# Redesigning a minibinder for an immunity protein 63 domain

The target was a bacterial immunity protein 63 domain-containing protein.

Target sequence: MPDFTRDEILLRACKALVYNFANQVEEGRDVVHTRTFNYFLHPEDRYVYYGASVSVTDETKNHPEHAVPCAVLINECFRLLKEDKLSHDQIAHLLKKHWKIVRITKEESKKLDFELGYKSKMPDGWSFEEGDTFERFKLGKSS

Starting binder sequence: DLLDDLKEIFGKEIGEKLFKQIEKAFNDDKDSDDSKFLRYNAKNMLQYLGKEYGSKEILDYLKKQ

A model of the two together, with the target as the first chain:
């Protein structure tokens, strides 16, 4: 019985998710309810890239935060499937690339949500195809 | 069986968790919109996995549902 790497398992899950999204696009569905696939999008913290901001310590409260919001992941997959320019395999690799969780402090989470307005979107100019997965977490840093 | 084939595709840990989610979806006798959507997504997932990995066990499981 073969033992798969974590990356291989995640890619297989992403391919299955993209197939499901493709069926929903074909059926004219606009939005996937993430509740039924949260397990595949977040099977366990150990299956997605995981890191923590430098401000996270043992003494600070922190939260798991998607590097790219789940709504963005799903909507961009639907967009690409509707455009029909990328293969399902290419879309699955993009989904895998951006499916990451980072632990951040409560202060950082509030900054994302309320001061910068990035609770459910990426910064202007970011693209799913070419953008940095962690772009939301670079906010406020000097260049 | 279904569990064994899911483990062959995703490994033991993910295969077992997916199996439990699929059984929950099809063994839940609720007639709510959420339960119907869960079964819809489980069916699509199994259709893909049965075809992509050539699994008669997965496809036979689907026929019973």
């Amino acid at each position: 019985m073969p033992d798969f790497t974590r990356d291989e398992i995640l890619l297989r899950a992403c391919k299955a998710l993209v197939y499901n999204f493709a069926n929903q696009v074909e059926e004219g569905r606009d939005v996937v309810h993430t509740r039924t696939f949260n397990y595949f999008l977040h099977p366990e913290d150990r299956y997605v890239y995981y890191g923590a901001s430098v401000s996270v310590t043992d003494e600070t409260k922190n939260h798991p935060e998607h590097a790219v919001p789940c709504a963005v992941l799903i909507n961009e997959c639907f967009r690409l499937l509707k455009e029909d320019k990328l293969s399902h395999d290419q879309i699955a690799h993009l989904l895998k690339k951006h499916w990451k969780i980072v632990r951040i402090t409560k202060e950082e989470s509030k900054k994302l949500d309320f001061e910068l307005g990035y609770k459910s979107k990426m910064p202007d100019g970011w693209s799913f195809e070419e953008g940095d997965t962690f772009e939301r977490f670079k906010l406020g840093k000097s260049s | 069986d279904l569990l064994d084939d899911l483990k062959e595709i995703f490994g033991k840990e993910i295969g077992e968790k997916l199996f439990k989610q699929i059984e929950k979806a099809f063994n839940d006798d609720k007639d709510s919109d959420d339960s119907k959507f869960l079964r819809y997504n489980a069916k699509n997932m199994l259709q893909y996995l049965g075809k992509e990995y050539g699994s008669k066990e997965i496809l036979d499981y689907l026929k019973k549902q």

All structures and binding effects described here were predicted by computation, and none was measured.

## 1. Leu18Trp/Glu57Asp

In the starting binder, Leu18 on helix 2 rested against target Phe40, while Glu57 on helix 4 made no lasting contact. The mutant was predicted to bind better and became the incumbent.

Trp18 reached target Ala13 and Ala16. Binder Met45 gained packing against target Leu17 and Asn20, and binder Asn41 against that same asparagine. The large indole probably covered surface left open by the small alanines, although it was never tested apart from Asp57.

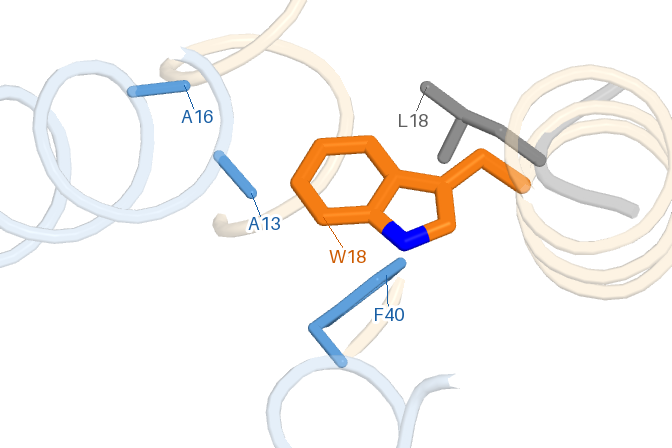
Leu18Trp, with the old side chain in gray, the new one in orange, and target Ala13, Ala16 and Phe40 in blue. These views use one predicted model apiece and draw its polar contacts as dashes; a bond that most other predictions lack is treated as absent in the text.

## 2. Lys24Glu/Asn41Ile/Met45Ala/Tyr48Phe

Binder Lys24 lay against target Tyr39. On the binder's helix 3, Asn41 hydrogen-bonded to target Asn20 and Gln24, Met45 touched target Ala16, Leu17, Asn20 and Phe40, and Tyr48 covered target Lys15, Ala16 and Tyr19. Compared with the incumbent, this mutant showed a loss of predicted affinity and was dropped.

Glu24 left the target, Ile41 traded its side-chain hydrogen bonds for a backbone bond to target Asn20, and Ala45 reached only target Phe40. Phe48 kept the tyrosine's partners. The lost methionine packing plausibly contributed, but no replacement was isolated.

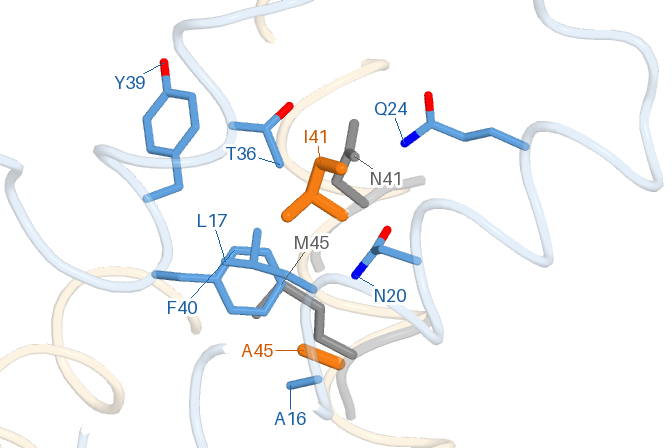
Asn41Ile and Met45Ala beside target Ala16, Leu17, Asn20, Gln24 and Phe40.

## 3. Lys7Glu/Phe10Val/Asn41Tyr/Ala42Glu

On binder helix 1, Lys7 had no steady partner and Phe10 touched target Arg12 and Ala13. Binder Asn41 sat among target Asn20, Gln24, Phe37 and Phe40, and binder Ala42 grazed the last of these. Predicted binding went down sharply, and the incumbent stayed.

The mutant could not be placed reliably on the target, leaving no contacts to interpret. A bulky ring and a carboxylate may have been hard to accommodate near target Phe40.

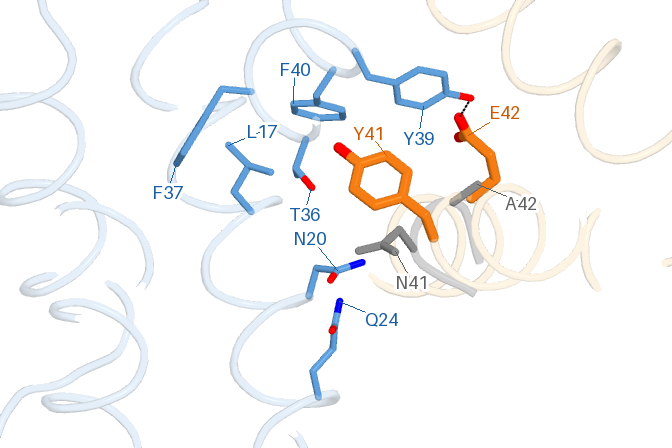
Asn41Tyr and Ala42Glu with target Asn20, Gln24, Phe37 and Phe40.

## 4. Ile9Val/Glu13Asp/Asn41His/Gln47Lys

Binder Ile9 made a backbone hydrogen bond to target Arg12, and binder Glu13 formed a salt bridge with target Arg46 and a hydrogen bond to Tyr47. Binder Asn41 bonded to target Asn20 and Gln24, while binder Gln47 brushed target Tyr19 and Asn23. As modeled, the combination appeared to impair binding severely, and it was discarded.

Val9 kept the backbone bond, and Lys47 stayed marginal. Asp13 held the salt bridge but lost target Tyr47. His41 bonded to target Asn20 and Thr36, while binder Asn44 and Met45 lost their hold on target Asn20. A shorter acid and a disturbed helix 3 could both have contributed.

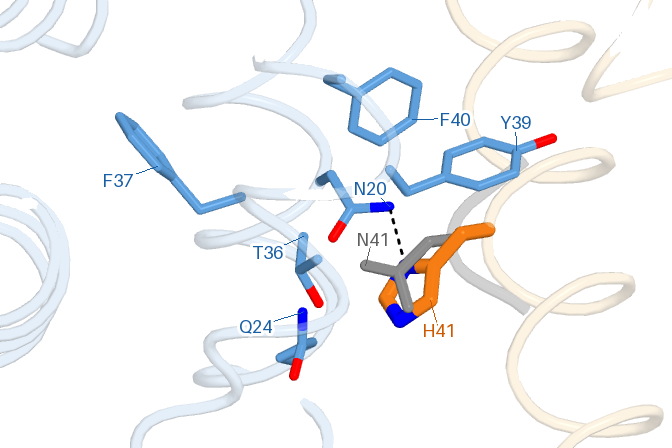
Asn41His among target Asn20, Gln24, Thr36 and Phe40.

## 5. Glu13Ser/Asp34Gln

Binder Glu13 engaged target Arg46 and Tyr47, whereas Asp34 on binder helix 3 only skimmed target Thr36. With these replacements, the complex was predicted to form less readily, so neither was kept.

Ser13 scarcely reached the target and Gln34 found no steady partner, although binder Lys7 picked up target Met1. The likelier cause was the serine, which lacked both the charge and the length to bridge to the arginine.

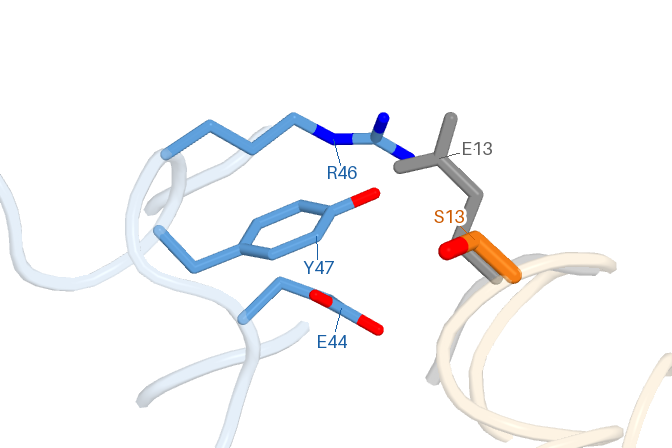
Glu13Ser facing target Glu44, Arg46 and Tyr47.

## 6. Ile14Gln

Ile14 on binder helix 2 nestled against target Ile9, Pro43, Glu44 and Tyr47. The mutant was predicted to bind about equally well, and the incumbent stood.

Gln14 retained target Ile9 and Tyr47. Its methylene groups apparently supplied enough packing, suggesting that the site did not require a wholly nonpolar residue.

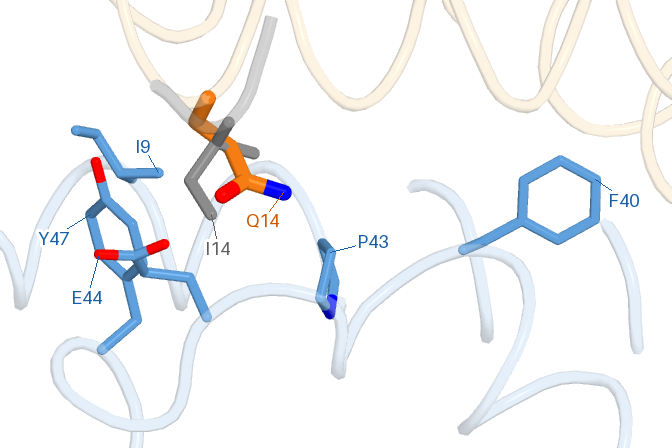
Ile14Gln with target Ile9, Pro43, Glu44 and Tyr47.

## 7. Gln21Met/Tyr48Leu

Gln21 on binder helix 2 leaned on target Tyr39 and Phe40, and binder Tyr48 lay across target Lys15, Ala16 and Tyr19. Relative to the incumbent, the mutant showed a large loss of computed affinity and was set aside.

No trustworthy arrangement of the complex emerged. Leucine may have been a poor substitute for a flat ring spread over the target helix, but Met21 could also have been responsible.

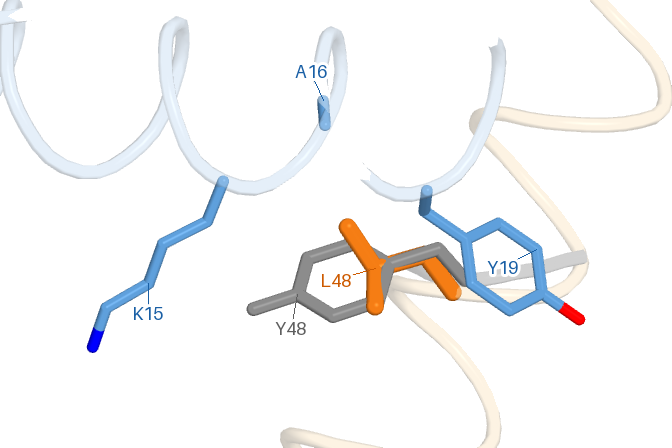
Tyr48Leu opposite target Lys15, Ala16 and Tyr19.

## 8. Met45Phe/Gln47Ile

Binder Met45 fitted among target Ala16, Leu17, Asn20 and Phe40, while binder Gln47 lay at the fringe of target Tyr19 and Asn23. Modeled binding fell steeply, leaving the incumbent in place.

Phe45 touched target Ala16, Phe40 and Leu41, and Ile47 met target Tyr19. However, binder Asn41 lost its packing against target Asn20, and binder Asn44 lost its hydrogen bond there. The rigid ring may have pushed helix 3 out of a fit that the flexible methionine allowed, though its effect was not separated from that of Ile47.

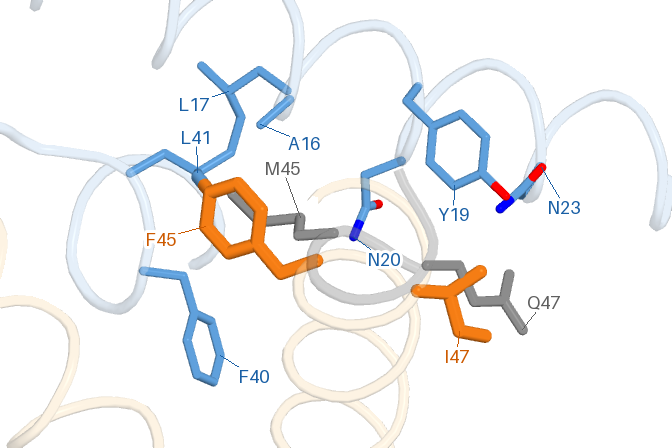
Met45Phe and Gln47Ile near target Ala16, Tyr19, Asn20, Phe40 and Leu41.

## 9. Gln21Asn/Asp34Thr

Binder Gln21 contacted target Tyr39 and Phe40, and binder Asp34 was just within reach of target Thr36. In the model, this pair appeared to leave binding essentially unaffected, and it was not adopted.

Asn21 kept the aromatic neighbors and added a hydrogen bond to the backbone of target Tyr39, while Thr34 made no lasting contact. The new bond may have done little more than replace one to water.

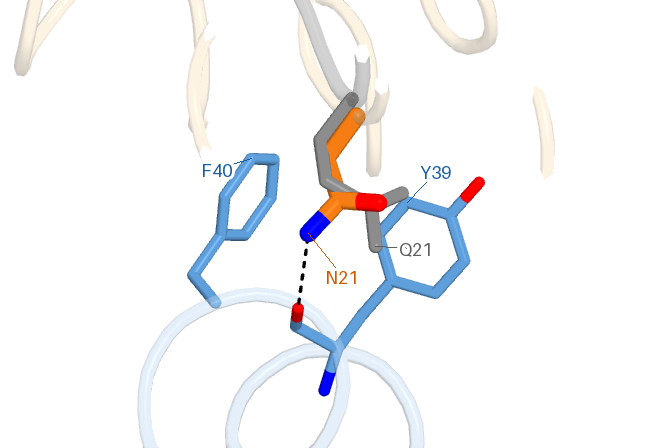
Gln21Asn next to target Tyr39 and Phe40.

## 10. Ile14Gln/Lys17Phe/Lys36Glu/Asn41Ile

On binder helix 2, Ile14 touched target Ile9, Pro43, Glu44 and Tyr47, and Lys17 touched only target Pro43. Binder Lys36 had no steady partner, and binder Asn41 still bonded to target Asn20 and Gln24. Upon these replacements, the complex was predicted to form more readily, and this mutant became the incumbent.

Gln14 hydrogen-bonded to target Tyr47 and the His42 backbone, and Phe17 settled against target Tyr39, Leu41 and His42. Glu36 formed a salt bridge with target Arg29, and Ile41 met target Tyr39 and Phe40. Binder Tyr40 gained bonds to the backbone of target Asn23 and Gln24, while binder Gln21 lost its packing.

Nonpolar burial around target Tyr39 and a complementary charge beside Arg29 were both plausible gains. Gln14 had been neutral alone and Ile41 had appeared in a losing mutant, so the credit belonged to the combination.

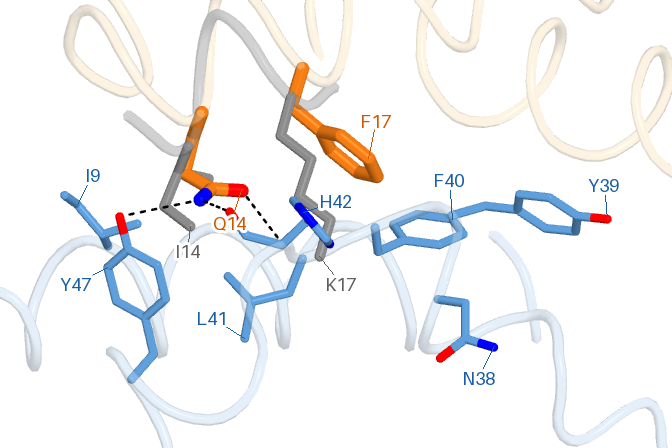
Ile14Gln and Lys17Phe with target Ile9, Tyr39, Leu41, His42 and Tyr47.

## 11. Glu13Asn/Phe17Tyr/Tyr48Asn/Tyr53Met

Binder Glu13 held target Arg46 and Tyr47, and binder Phe17 lay on target Tyr39, Leu41 and His42. Binder Tyr48 covered target Lys15, Ala16 and Tyr19, and binder Tyr53 hydrogen-bonded to target Arg12. The mutant was predicted to bind far worse and was not retained.

Its position on the target was too uncertain to assign contacts. Removing the charge at binder position 13 and the ring at 48 was a reasonable explanation, consistent with the earlier losses involving those sites.

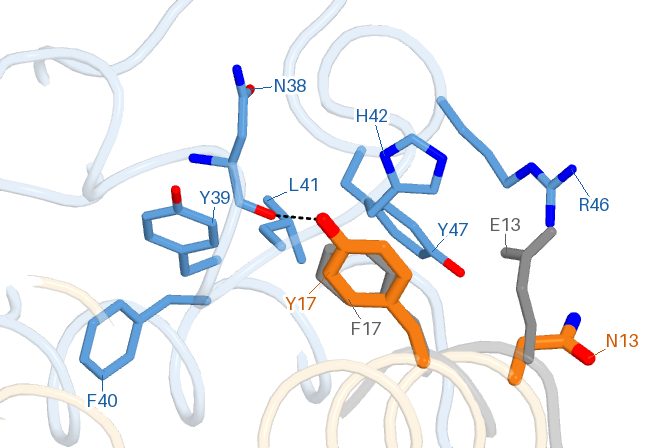
Phe17Tyr and Glu13Asn with target Tyr39, His42, Arg46 and Tyr47.

## 12. Gln14Ile

Binder Gln14 touched target Ile9, Leu41 and Tyr47, with hydrogen bonds to that tyrosine and the target's His42 backbone. Against the incumbent, the reversion showed no appreciable change in predicted affinity, so glutamine stayed.

Ile14 kept the packing without the hydrogen bonds, and binder Tyr53 lost its bond to target Arg12. Packing therefore seemed sufficient here, with glutamine's bonds perhaps only repaying the cost of burying its amide.

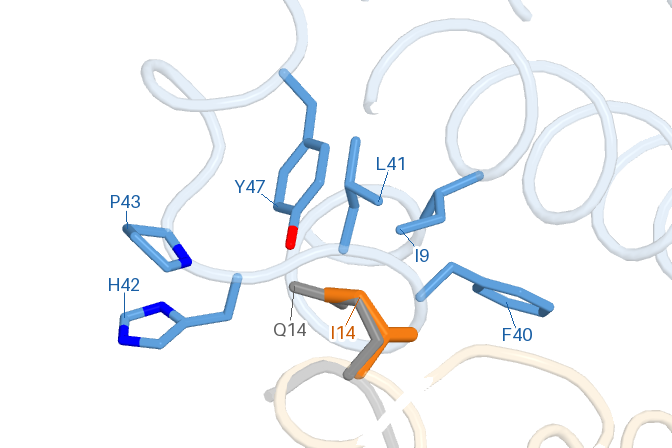
Gln14Ile beside target Ile9, Leu41, His42 and Tyr47.

## 13. Phe17Tyr

The ring of binder Phe17 rested on target Tyr39, Leu41 and His42. With the hydroxyl added, predicted binding stayed about where it was, and phenylalanine was kept.

Tyr17 touched target Asn38, Tyr39 and His42 and bonded to the Asn38 backbone, while binder Tyr53 again released target Arg12. Either ring seemed to serve, which made this replacement an unlikely cause of the loss in mutant 11.

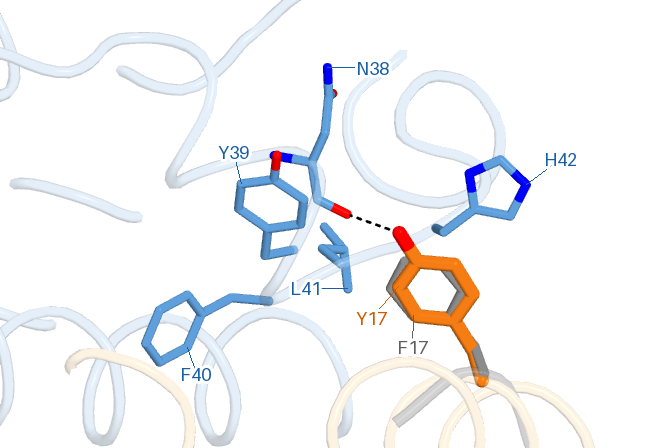
Phe17Tyr against target Asn38, Tyr39, Leu41 and His42.

## 14. Phe17Met/Gln21Asn/Leu38Phe/Tyr40Lys

Binder Phe17, Leu38 and, marginally, Gln21 surrounded target Tyr39. Binder Tyr40 lay against target Gln24, Glu27 and Arg29, hydrogen-bonding to Glu27 and the backbone of Asn23 and Gln24. The modeled replacements appeared to weaken binding greatly, and the incumbent remained.

Met17 retained only target His42, while Asn21 and Phe38 touched target Tyr39. Lys40 formed a salt bridge with target Glu27 but gave up the tyrosine's other partners. The bridges to target Arg29 and Arg35 also disappeared, as did the bond from binder Asn44 to target Asn20. The new ion pair probably could not make up for removing the well-seated rings.

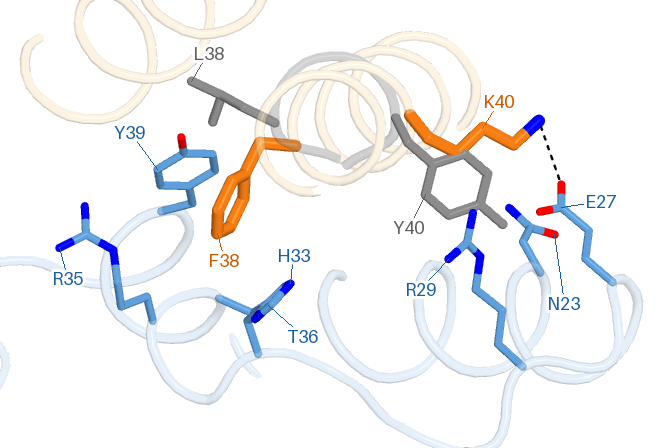
Tyr40Lys and Leu38Phe with target Asn23, Glu27, Arg29 and Tyr39.

## 15. Phe10Ile

In the incumbent, Phe10 on helix 1 touched only target Arg12. With isoleucine there, the complex was predicted to form more readily, and the mutant took over as incumbent.

Ile10 contacted target Ile9, Arg12 and Ala13, although binder Tyr53 lost its bond to the arginine. Here the gain could be assigned to a single replacement. The compact, branched side chain probably fitted the target helix more closely than the ring had.

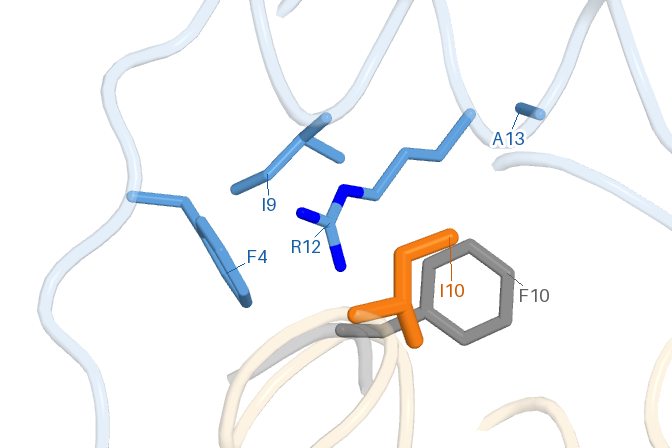
Phe10Ile near target Phe4, Ile9, Arg12 and Ala13.

## 16. Asp34Glu/Met45Ile

Binder Asp34 now formed a salt bridge with target Arg35, and binder Met45 touched target Phe40. Computed binding held roughly level, and the pair was not carried forward.

Glu34 exchanged the bridge for a hydrogen bond to target Tyr39, and Ile45 reached target Ala16 and Phe40. Another medium-sized nonpolar residue seemed acceptable at binder position 45, although opposing effects of the replacements could not be excluded.

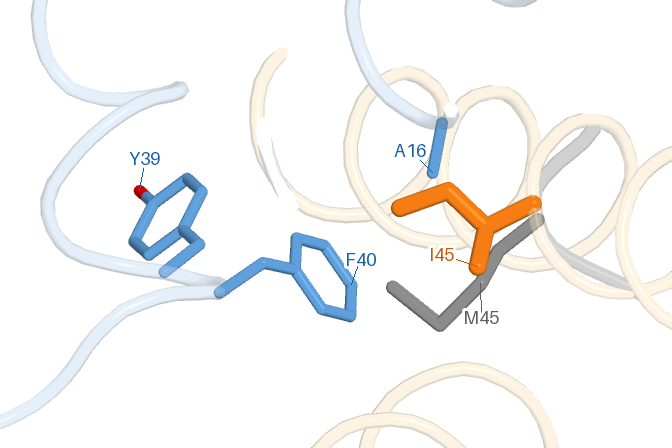
Met45Ile with target Ala16, Tyr39 and Phe40.

## 17. Lys30Ser

Lys30 sat in a binder loop without a steady target contact. The mutant showed essentially the same predicted affinity as the incumbent, so lysine remained.

Ser30 also stayed clear of the target, which presumably explained the lack of effect.

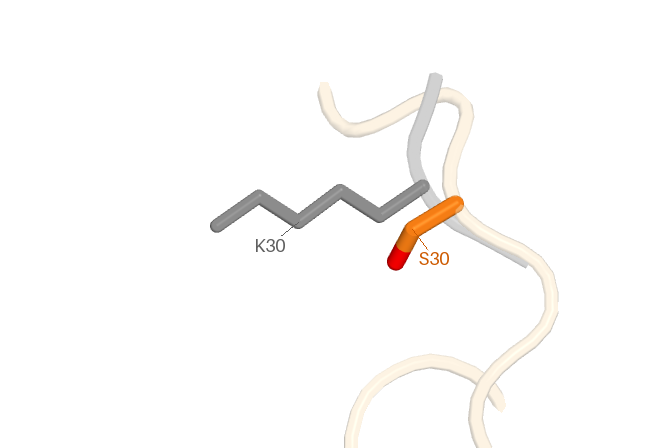
Lys30Ser, with no target residue near enough to be drawn.

## The final design and what the target favored

The best design was mutant 15, carrying Phe10Ile/Ile14Gln/Lys17Phe/Leu18Trp/Lys36Glu/Asn41Ile/Glu57Asp. It was predicted to bind far better than the starting binder, with a confidently modeled interface.

Final binder sequence: DLLDDLKEIIGKEQGEFWFKQIEKAFNDDKDSDDSEFLRYIAKNMLQYLGKEYGSKDILDYLKKQ

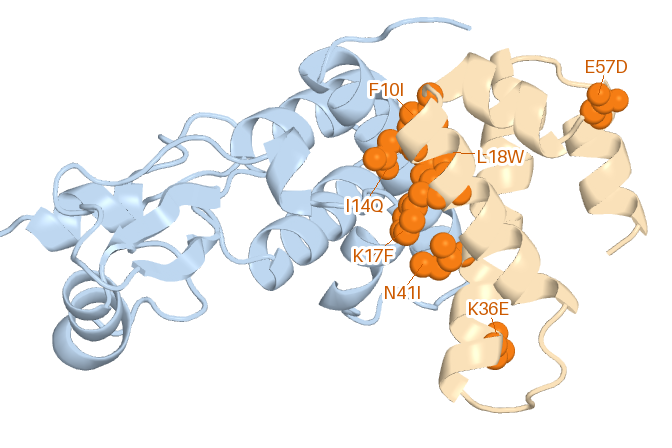
The final complex, with the target in pale blue, the binder in pale orange and side chains that differ from the start as orange spheres.

The predictions favored a nonpolar center around target Tyr39, Phe40 and Leu41, supplied by binder Phe17, Trp18, Phe37, Leu38, Ile41 and Met45. Binder position 17 accepted phenylalanine or tyrosine, 45 appeared to accept methionine or isoleucine, and 14 did equally well with glutamine or isoleucine. Along the target helix running through Ile9 and Tyr19, they favored isoleucine over phenylalanine at binder position 10 and, less directly, an aromatic ring at 48.

Around that center, the favored design matched the target's polar groups. Binder Glu13 reached target Arg46 and Tyr47, binder Glu36 paired with target Arg29, binder Tyr40 spanned target Asn23 to Arg29, and binder Asn44 bonded to target Asn20 and Asn23.

The predictions argued against shortening binder Glu13, removing the rings at 17, 40 or 48, placing alanine or phenylalanine at 45, and introducing a ring at 41 or a charge at 42. Each of these warnings came from mutants with several replacements, so the blame on any single one remained an inference.